Biochemist: The site on this OmpH family outer membrane protein from Cytophagia is a long helical surface, with aromatic and aliphatic side chains scattered among glutamines and glutamates. How can a small binder cover the greasy patches while satisfying their polar neighbours?

Target: MKRKFLVMVALVLMTTAVKAQGTKIGYTFLEYIVFNMPEMESINSDLETYYGQLQAQIQAKQKDLETKYQQLQQMAQQPNANQVVLQEKENEFLTLQDQLQKFSAQAEQAYGVKQAEKINPIYNKVQDAIEAVRKENGYAMIINSKAGASAGIVLASDESLNITELVFKKLGVPMPEQAPEESAAPTTGNGNN

Starting binder: KKIIKRLLKRLLQNDAQELKRNLRFAKRIKKYSGGGSSKLEKLVAKNLKKVTKRIAKLAKKLA

This is the structural model for those sequences.
């Protein structure tokens, strides 16, 4: 009688522990962590400089185009204007417009490539930290959600499953003063159920 | 005189394309900045304002 009771209690305890361990699902905010990494300060400064350089070149070309327009306007107002010269100046304007549009498109793509090149290594570093936290704390899965204006995937969860602080600790990065909350998720997941 | 109006329309077309690119750029920055105010967001907003003013000025010349 005592042996059968002890075996039954042990089986129940083992099954509950196994299921709890195997179904532990955490969540975090990948983009939030990435954009709070200390490397982002330098990356953002570099991207601001690069954007400014590209915009300065675009603005210079736009000024050249406006100058060509004004020159042509003055020439066309003359009563004996040479039509061959006017057509040559119009062709120069159209060439500059084409060059400006081409440069602007290339600049937009170049910025996107540079941004990805600088930020992607940070994403990888944070992903590796998330995996380490997952393994060390016995999580089966970590769900990425979004903070801020966008609706997140996790609508409600126990706050203890939010691994964001653990990920910052793993990275050796101070957590920002105000941590993100899951969109519209309650903050009171203290396990009252 | 036709040539001037034709070139004004081209300047306006150029600025309309620039506005579209700046709006796409603003969306990209929000994706990567977490939605907070940044120096880059301020630079993009400044450029959007410049282009919008230029479009309005050109539209008046065409009217």
């Amino acid at each position: 009688m005592k042996r059968k009771f002890l075996v039954m209690v042990a089986l129940v305890l083992m099954t509950t522990a196994v299921k709890a361990q195997g179904t532990k699902i955490g969540y975090t905010f990948l983009e939030y962590i990435v954009f709070n990494m200390p490397e982002m300060e330098s990356i953002n400064s570099d991207l601001e400089t690069y954007y400014g350089q590209l915009q300065a070149q675009i603005q210079a070309k736009q000024k050249d185009l406006e100058t060509k327009y004004q020159q042509l306007q003055q020439m066309a107002q003359q009563p004996n204007a040479n039509q061959v010269v006017l057509q040559e100046k119009e062709n120069e304007f159209l060439t500059l417009q084409d060059q400006l549009q081409k440069f602007s498109a290339q600049a937009e793509q170049a910025y996107g490539v540079k941004q990805a090149e600088k930020i992607n290594p940070i994403y990888n570093k944070v992903q590796d930290a998330i995996e380490a936290v997952r393994k060390e704390n016995g999580y089966a899965m970590i769900i990425n959600s979004k903070a801020g204006a966008s609706a997140g995937i996790v609508l409600a969860s126990d706050e203890s499953l939010n691994i964001t602080e653990l990920v910052f600790k793993k990275l050796g990065v101070p957590m920002p003063e105000q941590a993100p909350e899951e969109s519209a998720a309650p903050t009171t997941g203290n396990g009252n159920n | 005189k036709k040539i001037i109006k034709r070139l004004l329309k081209r300047l306006l077309q150029n600025d309309a394309q620039e506005l579209k690119r700046n709006l796409r750029f603003a969306k990209r920055i929000k994706k990567y900045s977490g939605g907070g105010s940044s120096k880059l967001e301020k630079l993009v907003a400044k450029n959007l304002k410049k282009v919008t003013k230029r479009i309005a000025k050109l539209a008046k010349k065409l009217a």

Structural biologist: This 63-residue minibinder offers two helices rich in lysine and arginine, joined by a loop. Every structure and binding outcome here is computed, and none is measured. Each mutant is compared with the parent sequence, the best design so far.

Biochemist: What happens to the binder with I4A, F25N, K39L and N47Q?

Structural biologist: It is predicted to bind much more weakly, with no reliable placement. In the parent, I4 rests against target Y69, L72, Q73 and A76, and F25 against Y51 and Y111. Alanine and asparagine probably cover these poorly, though the second-helix changes may also contribute.

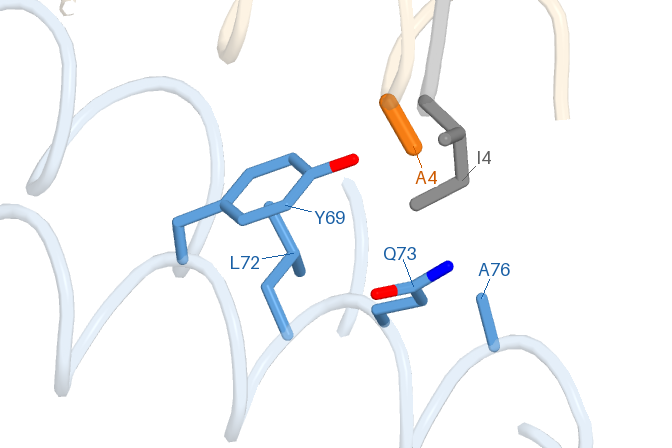
I4A beside target Y69, L72, Q73 and A76, with the old side chain gray, the new one orange and target residues blue. Only one of the repeated predictions is pictured each time, with dashes for its possible hydrogen bonds; the text follows the consensus of the predictions, so the two can differ.

Biochemist: And L11G with G34A?

Structural biologist: That pair is predicted to be very harmful, leaving the complex uncertain. Binder L11 normally nestles against target L65, Y69 and F93, while the loop's G34 only grazes target F35. Glycine removes a hydrophobic side chain and tends to destabilize helices, making L11G the likelier cause.

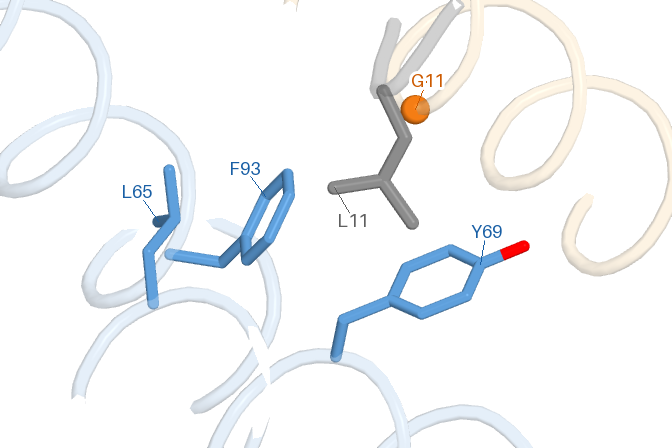
L11G with target L65, Y69 and F93.

Biochemist: How about L7K and Y32H?

Structural biologist: Much weaker binding is predicted, and no convincing arrangement emerges. Lysine would bring charge to where binder L7 meets target Y69, L72 and F93. At the first helix's other end, histidine offers less surface than Y32 to target F35, Q115 and I119. Either could matter.

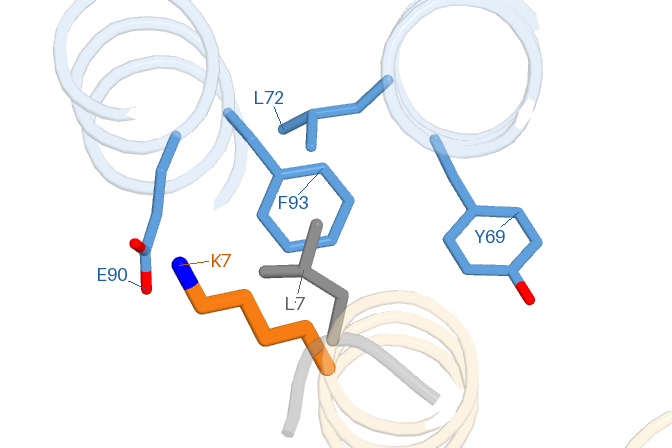
L7K, laid onto the parent's pose, with target Y69, L72, E90 and F93.

Biochemist: Suppose we combine R6L, F25V, R28D and G34S.

Structural biologist: The mutant is predicted to bind far more weakly and cannot be docked with confidence. Leucine cannot keep binder R6's salt bridge to target E90. Binder F25 and R28 both lean on target Y111, so shortening both plausibly uncovers that ring.

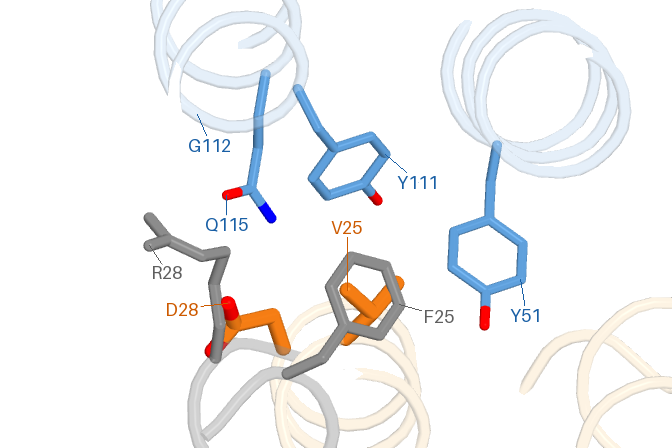
R28D and F25V with target Y51, Y111, G112 and Q115.

Biochemist: What do I3E and R10E do?

Structural biologist: Together they are predicted to be severely harmful, with no dependable binding geometry. Binder I3 touches target L72 and E90, and R10 lies along F93, L94 and Q97. Two new carboxylates near a target glutamate and hydrophobic residues probably cost both repulsion and lost hydration.

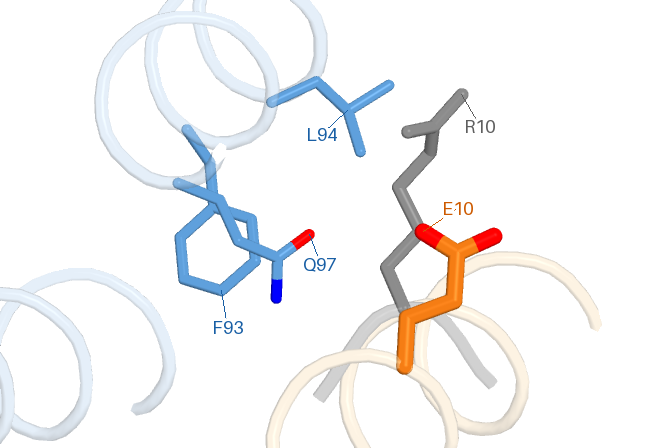
R10E with target F93, L94 and Q97.

Biochemist: And E18N with F25R?

Structural biologist: This mutant is predicted to bind much more weakly, its position unresolved. Binder E18 only brushes target I58 and Q62, so suspicion falls on losing F25's ring from Y51 and Y111. Asparagine, valine and arginine there all accompany large predicted losses, though never as lone changes.

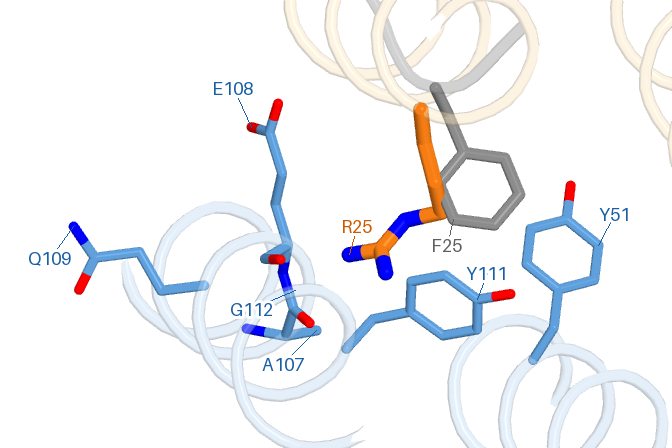
F25R, laid onto the parent's pose, with target Y51, E108 and Y111.

Biochemist: What about L11Y, Y32F, L43F and R54Y?

Structural biologist: The set is predicted to be very harmful, giving no trustworthy complex. Tyrosine may crowd the space binder L11 fills beside target L65, Y69 and F93. Binder Y32 also loses its hydroxyl, and rings replace L43 against target Y51 and R54 against Q62. The effects cannot be separated.

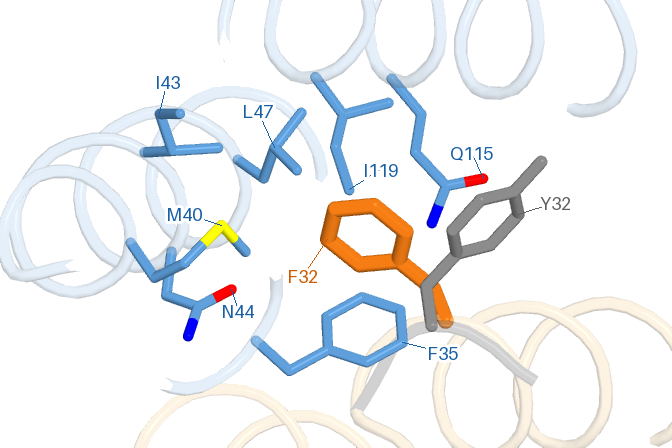
Y32F with target F35, Q115 and I119.

Biochemist: Take I4V, L7Q, R21V and V44T.

Structural biologist: These are predicted to make the binder bind far more weakly, without a credible pose. Binder I4 shrinks and L7 turns polar, both beside target Y69 and L72, which plausibly erodes that hydrophobic patch. Valine also cannot make binder R21's hydrogen bond to target Q101's backbone, and threonine brings a hydroxyl toward Y51.

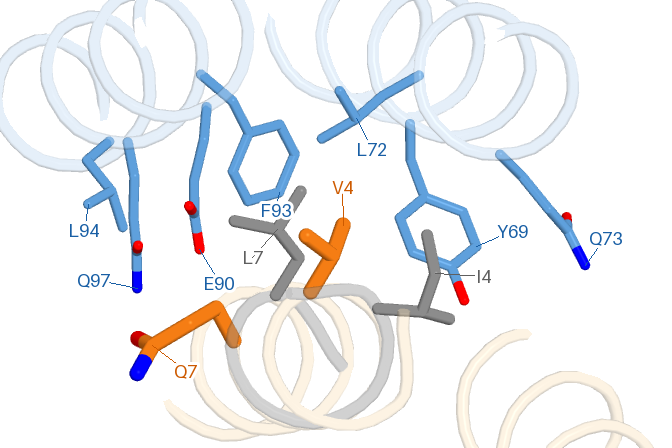
I4V and L7Q with target Y69, L72, Q73 and F93.

Biochemist: What follows from R21L and R54Q?

Structural biologist: The binder is predicted to bind more weakly. Its L21 gives up the hydrogen bond to target Q101 but touches S104 and E108, while its Q54 exchanges contact with Q62 for a hydrogen bond to E66. Binder R28 also loses packing against target Q115. With contacts both gained and lost, the cause is unclear.

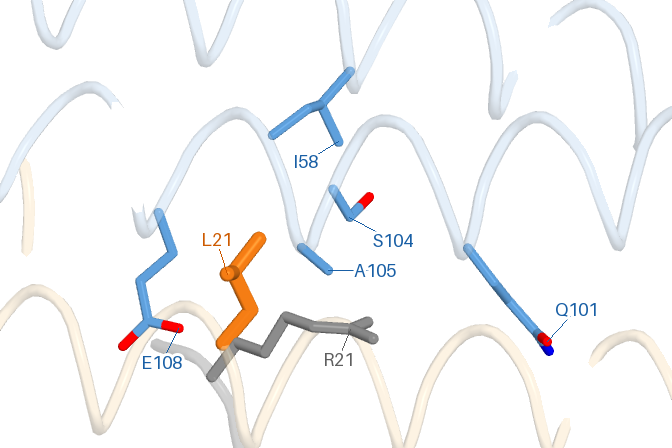
R21L with target Q101, S104 and E108.

Biochemist: And R6Y, R10F, E18T and R28K?

Structural biologist: They are predicted to be strongly harmful, and the placement becomes unreliable. The binder loses three arginines: R6 paired with target E90, R10 along F93, L94 and Q97, and R28 against Y111 and Q115. Rings may fit poorly where a flexible chain with a charged tip serves a mixed surface.

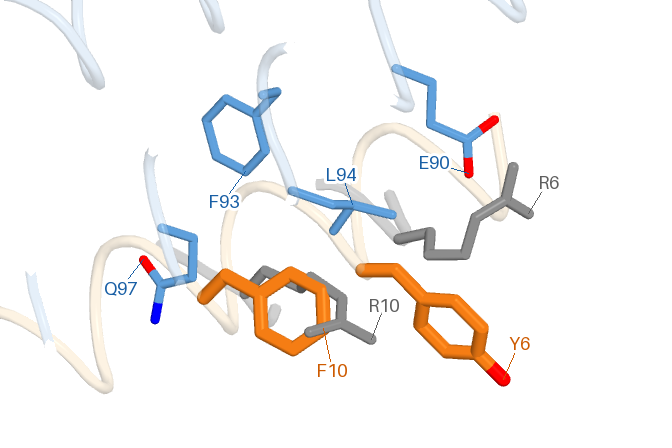
R10F and R6Y with target E90, F93, L94 and Q97.

Biochemist: How do I3R, R6S, L8V and N47S fare?

Structural biologist: Weaker binding is predicted. Binder R3 takes over the salt bridge to target E90 that S6 cannot make, but loses isoleucine's contact with L72. Binder V8 still touches target Y69. Binder S47 keeps asparagine's hydrogen bond to target Y51 but drops those to Q55 and Q59. The relocated bridge apparently does not offset these losses.

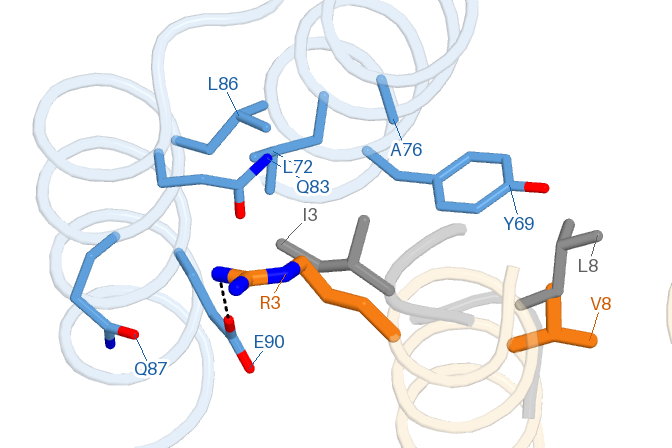
I3R and L8V with target Y69, L72 and E90.

Biochemist: What about R6E, R28F, S33E and V44E?

Structural biologist: That combination is predicted to be very harmful. Binder E6 loses the bridge to target E90, and E33 only skims F35 and N44. Binder F28 does rest on target Y111 and G112, and E44 hydrogen-bonds to Y51. I suspect that adding three carboxylates and removing two arginines suits this glutamate-rich surface poorly.

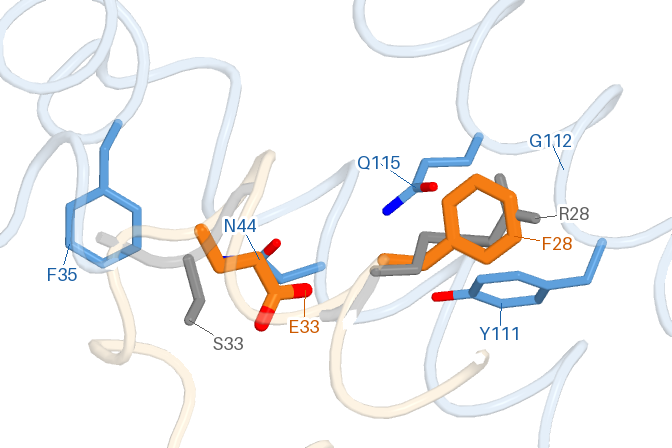
R28F and S33E with target F35, N44, Y111, G112 and Q115.

Biochemist: And R21V, N22Q, G36R and L40Q?

Structural biologist: This mutant is predicted to bind more tightly and becomes the parent sequence. Where binder L40 simply lay against target E48 and Y51, Q40 touches L47 and E48 and hydrogen-bonds to Y111 and N44's backbone. Binder Q22 hydrogen-bonds to target Y51 and Q55, whereas the shorter asparagine hardly reached Y51. Binder V21 meets target S104 and E108, so the old bond to Q101 seems dispensable, and R36 makes only glancing contact. The new hydrogen bonds plausibly help, but no change is tested alone.

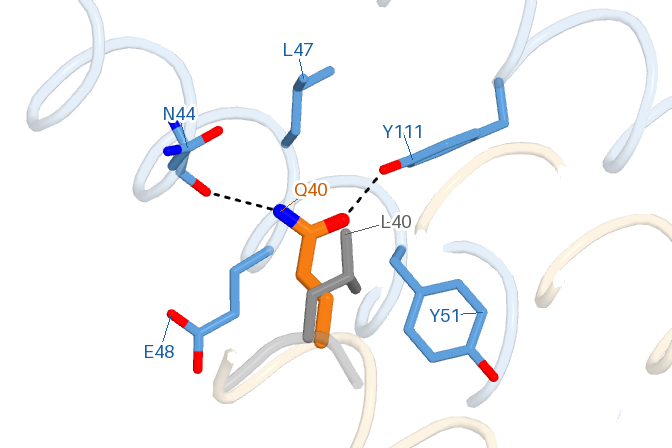
L40Q with target N44, L47, E48, Y51 and Y111.

Biochemist: On that parent, what do K1M and R54F do?

Structural biologist: They are predicted to be harmful, so neither is kept. Binder M1 still touches target A76 but loses lysine's hydrogen bond to its backbone. In this parent, R54 contacts target Q62 and forms a salt bridge with E66, whereas F54 finds no lasting partner. Those lost polar links may explain the decline.

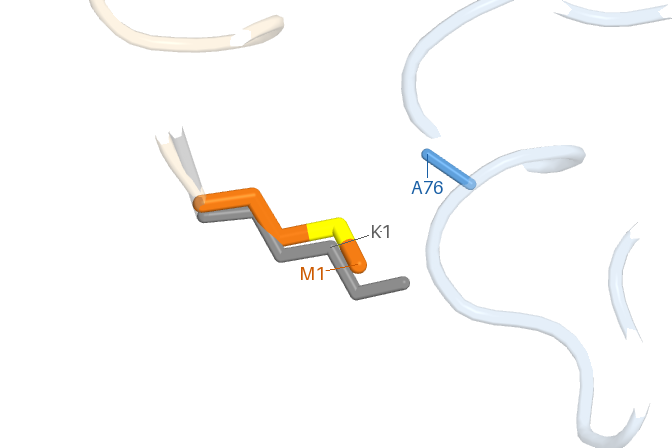
K1M with target A76.

Biochemist: And N14V with S33F?

Structural biologist: The pair is predicted to be helpful, and both changes join the parent sequence. Binder V14 surrenders asparagine's hydrogen bond to target Q62, keeps L65, and adds contacts with Q97, L100 and Q101. Binder S33 merely grazed target F35, but F33 settles against M40, I43, N44 and L47. Covering more hydrophobic surface probably outweighs the losses, which include binder I4's contact with target Y69, though the credit cannot be divided.

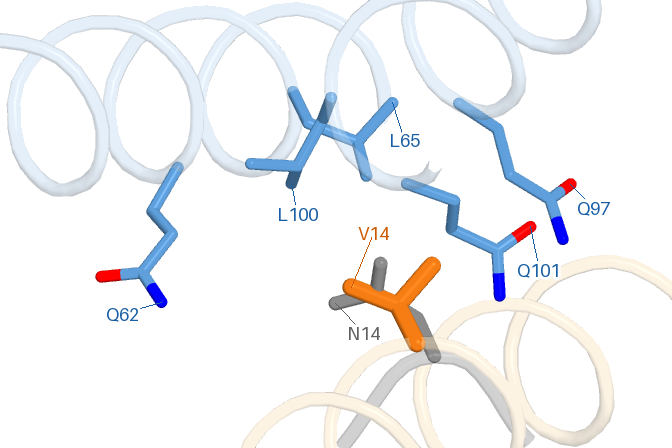
N14V with target Q62, L65, Q97, L100 and Q101.

Biochemist: Which design comes out best overall?

Structural biologist: The one carrying N14V, R21V, N22Q, S33F, G36R and L40Q. It is predicted to bind much more tightly than the starting binder, with a confidently modelled interface.

Final binder: KKIIKRLLKRLLQVDAQELKVQLRFAKRIKKYFGGRSSKQEKLVAKNLKKVTKRIAKLAKKLA

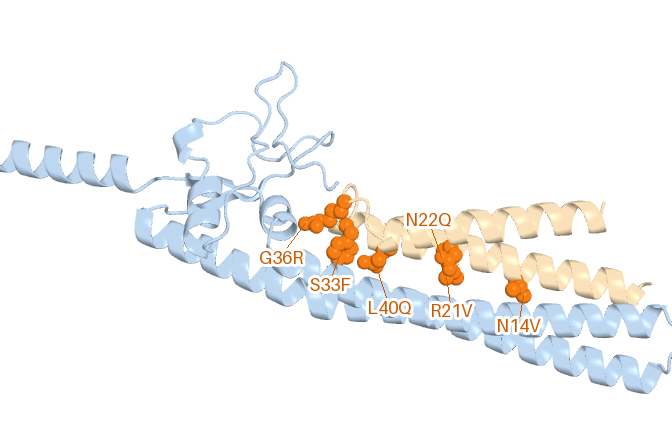
The whole final complex, with the target pale blue, the binder pale orange and side chains that differ from the start as orange spheres.

Biochemist: So what does this target want from a binder?

Structural biologist: The predictions favor hydrophobic side chains spread along the first helix, although grouped changes leave each position's role an inference. Binder I4, L7, L11 and V14 cover the target region around L65, Y69, L72, A76, F93 and L100. Binder F25 lies against target Y51 and Y111, Y32 against I119, and F33 against M40, I43 and L47.

Around these, they favor amides at binder 22, 40 and 47, hydrogen-bonding to target Y51, Q55, Y111 and their neighbours. Arginines at binder 6, 24, 28 and 36 pair with target E90, E108 and E41, while R10 lies along F93, L94 and Q97. The predictions argue against shrinking the hydrophobic anchors or making them polar, adding carboxylates near the target's glutamates, and swapping interface arginines for rings simply to gain bulk.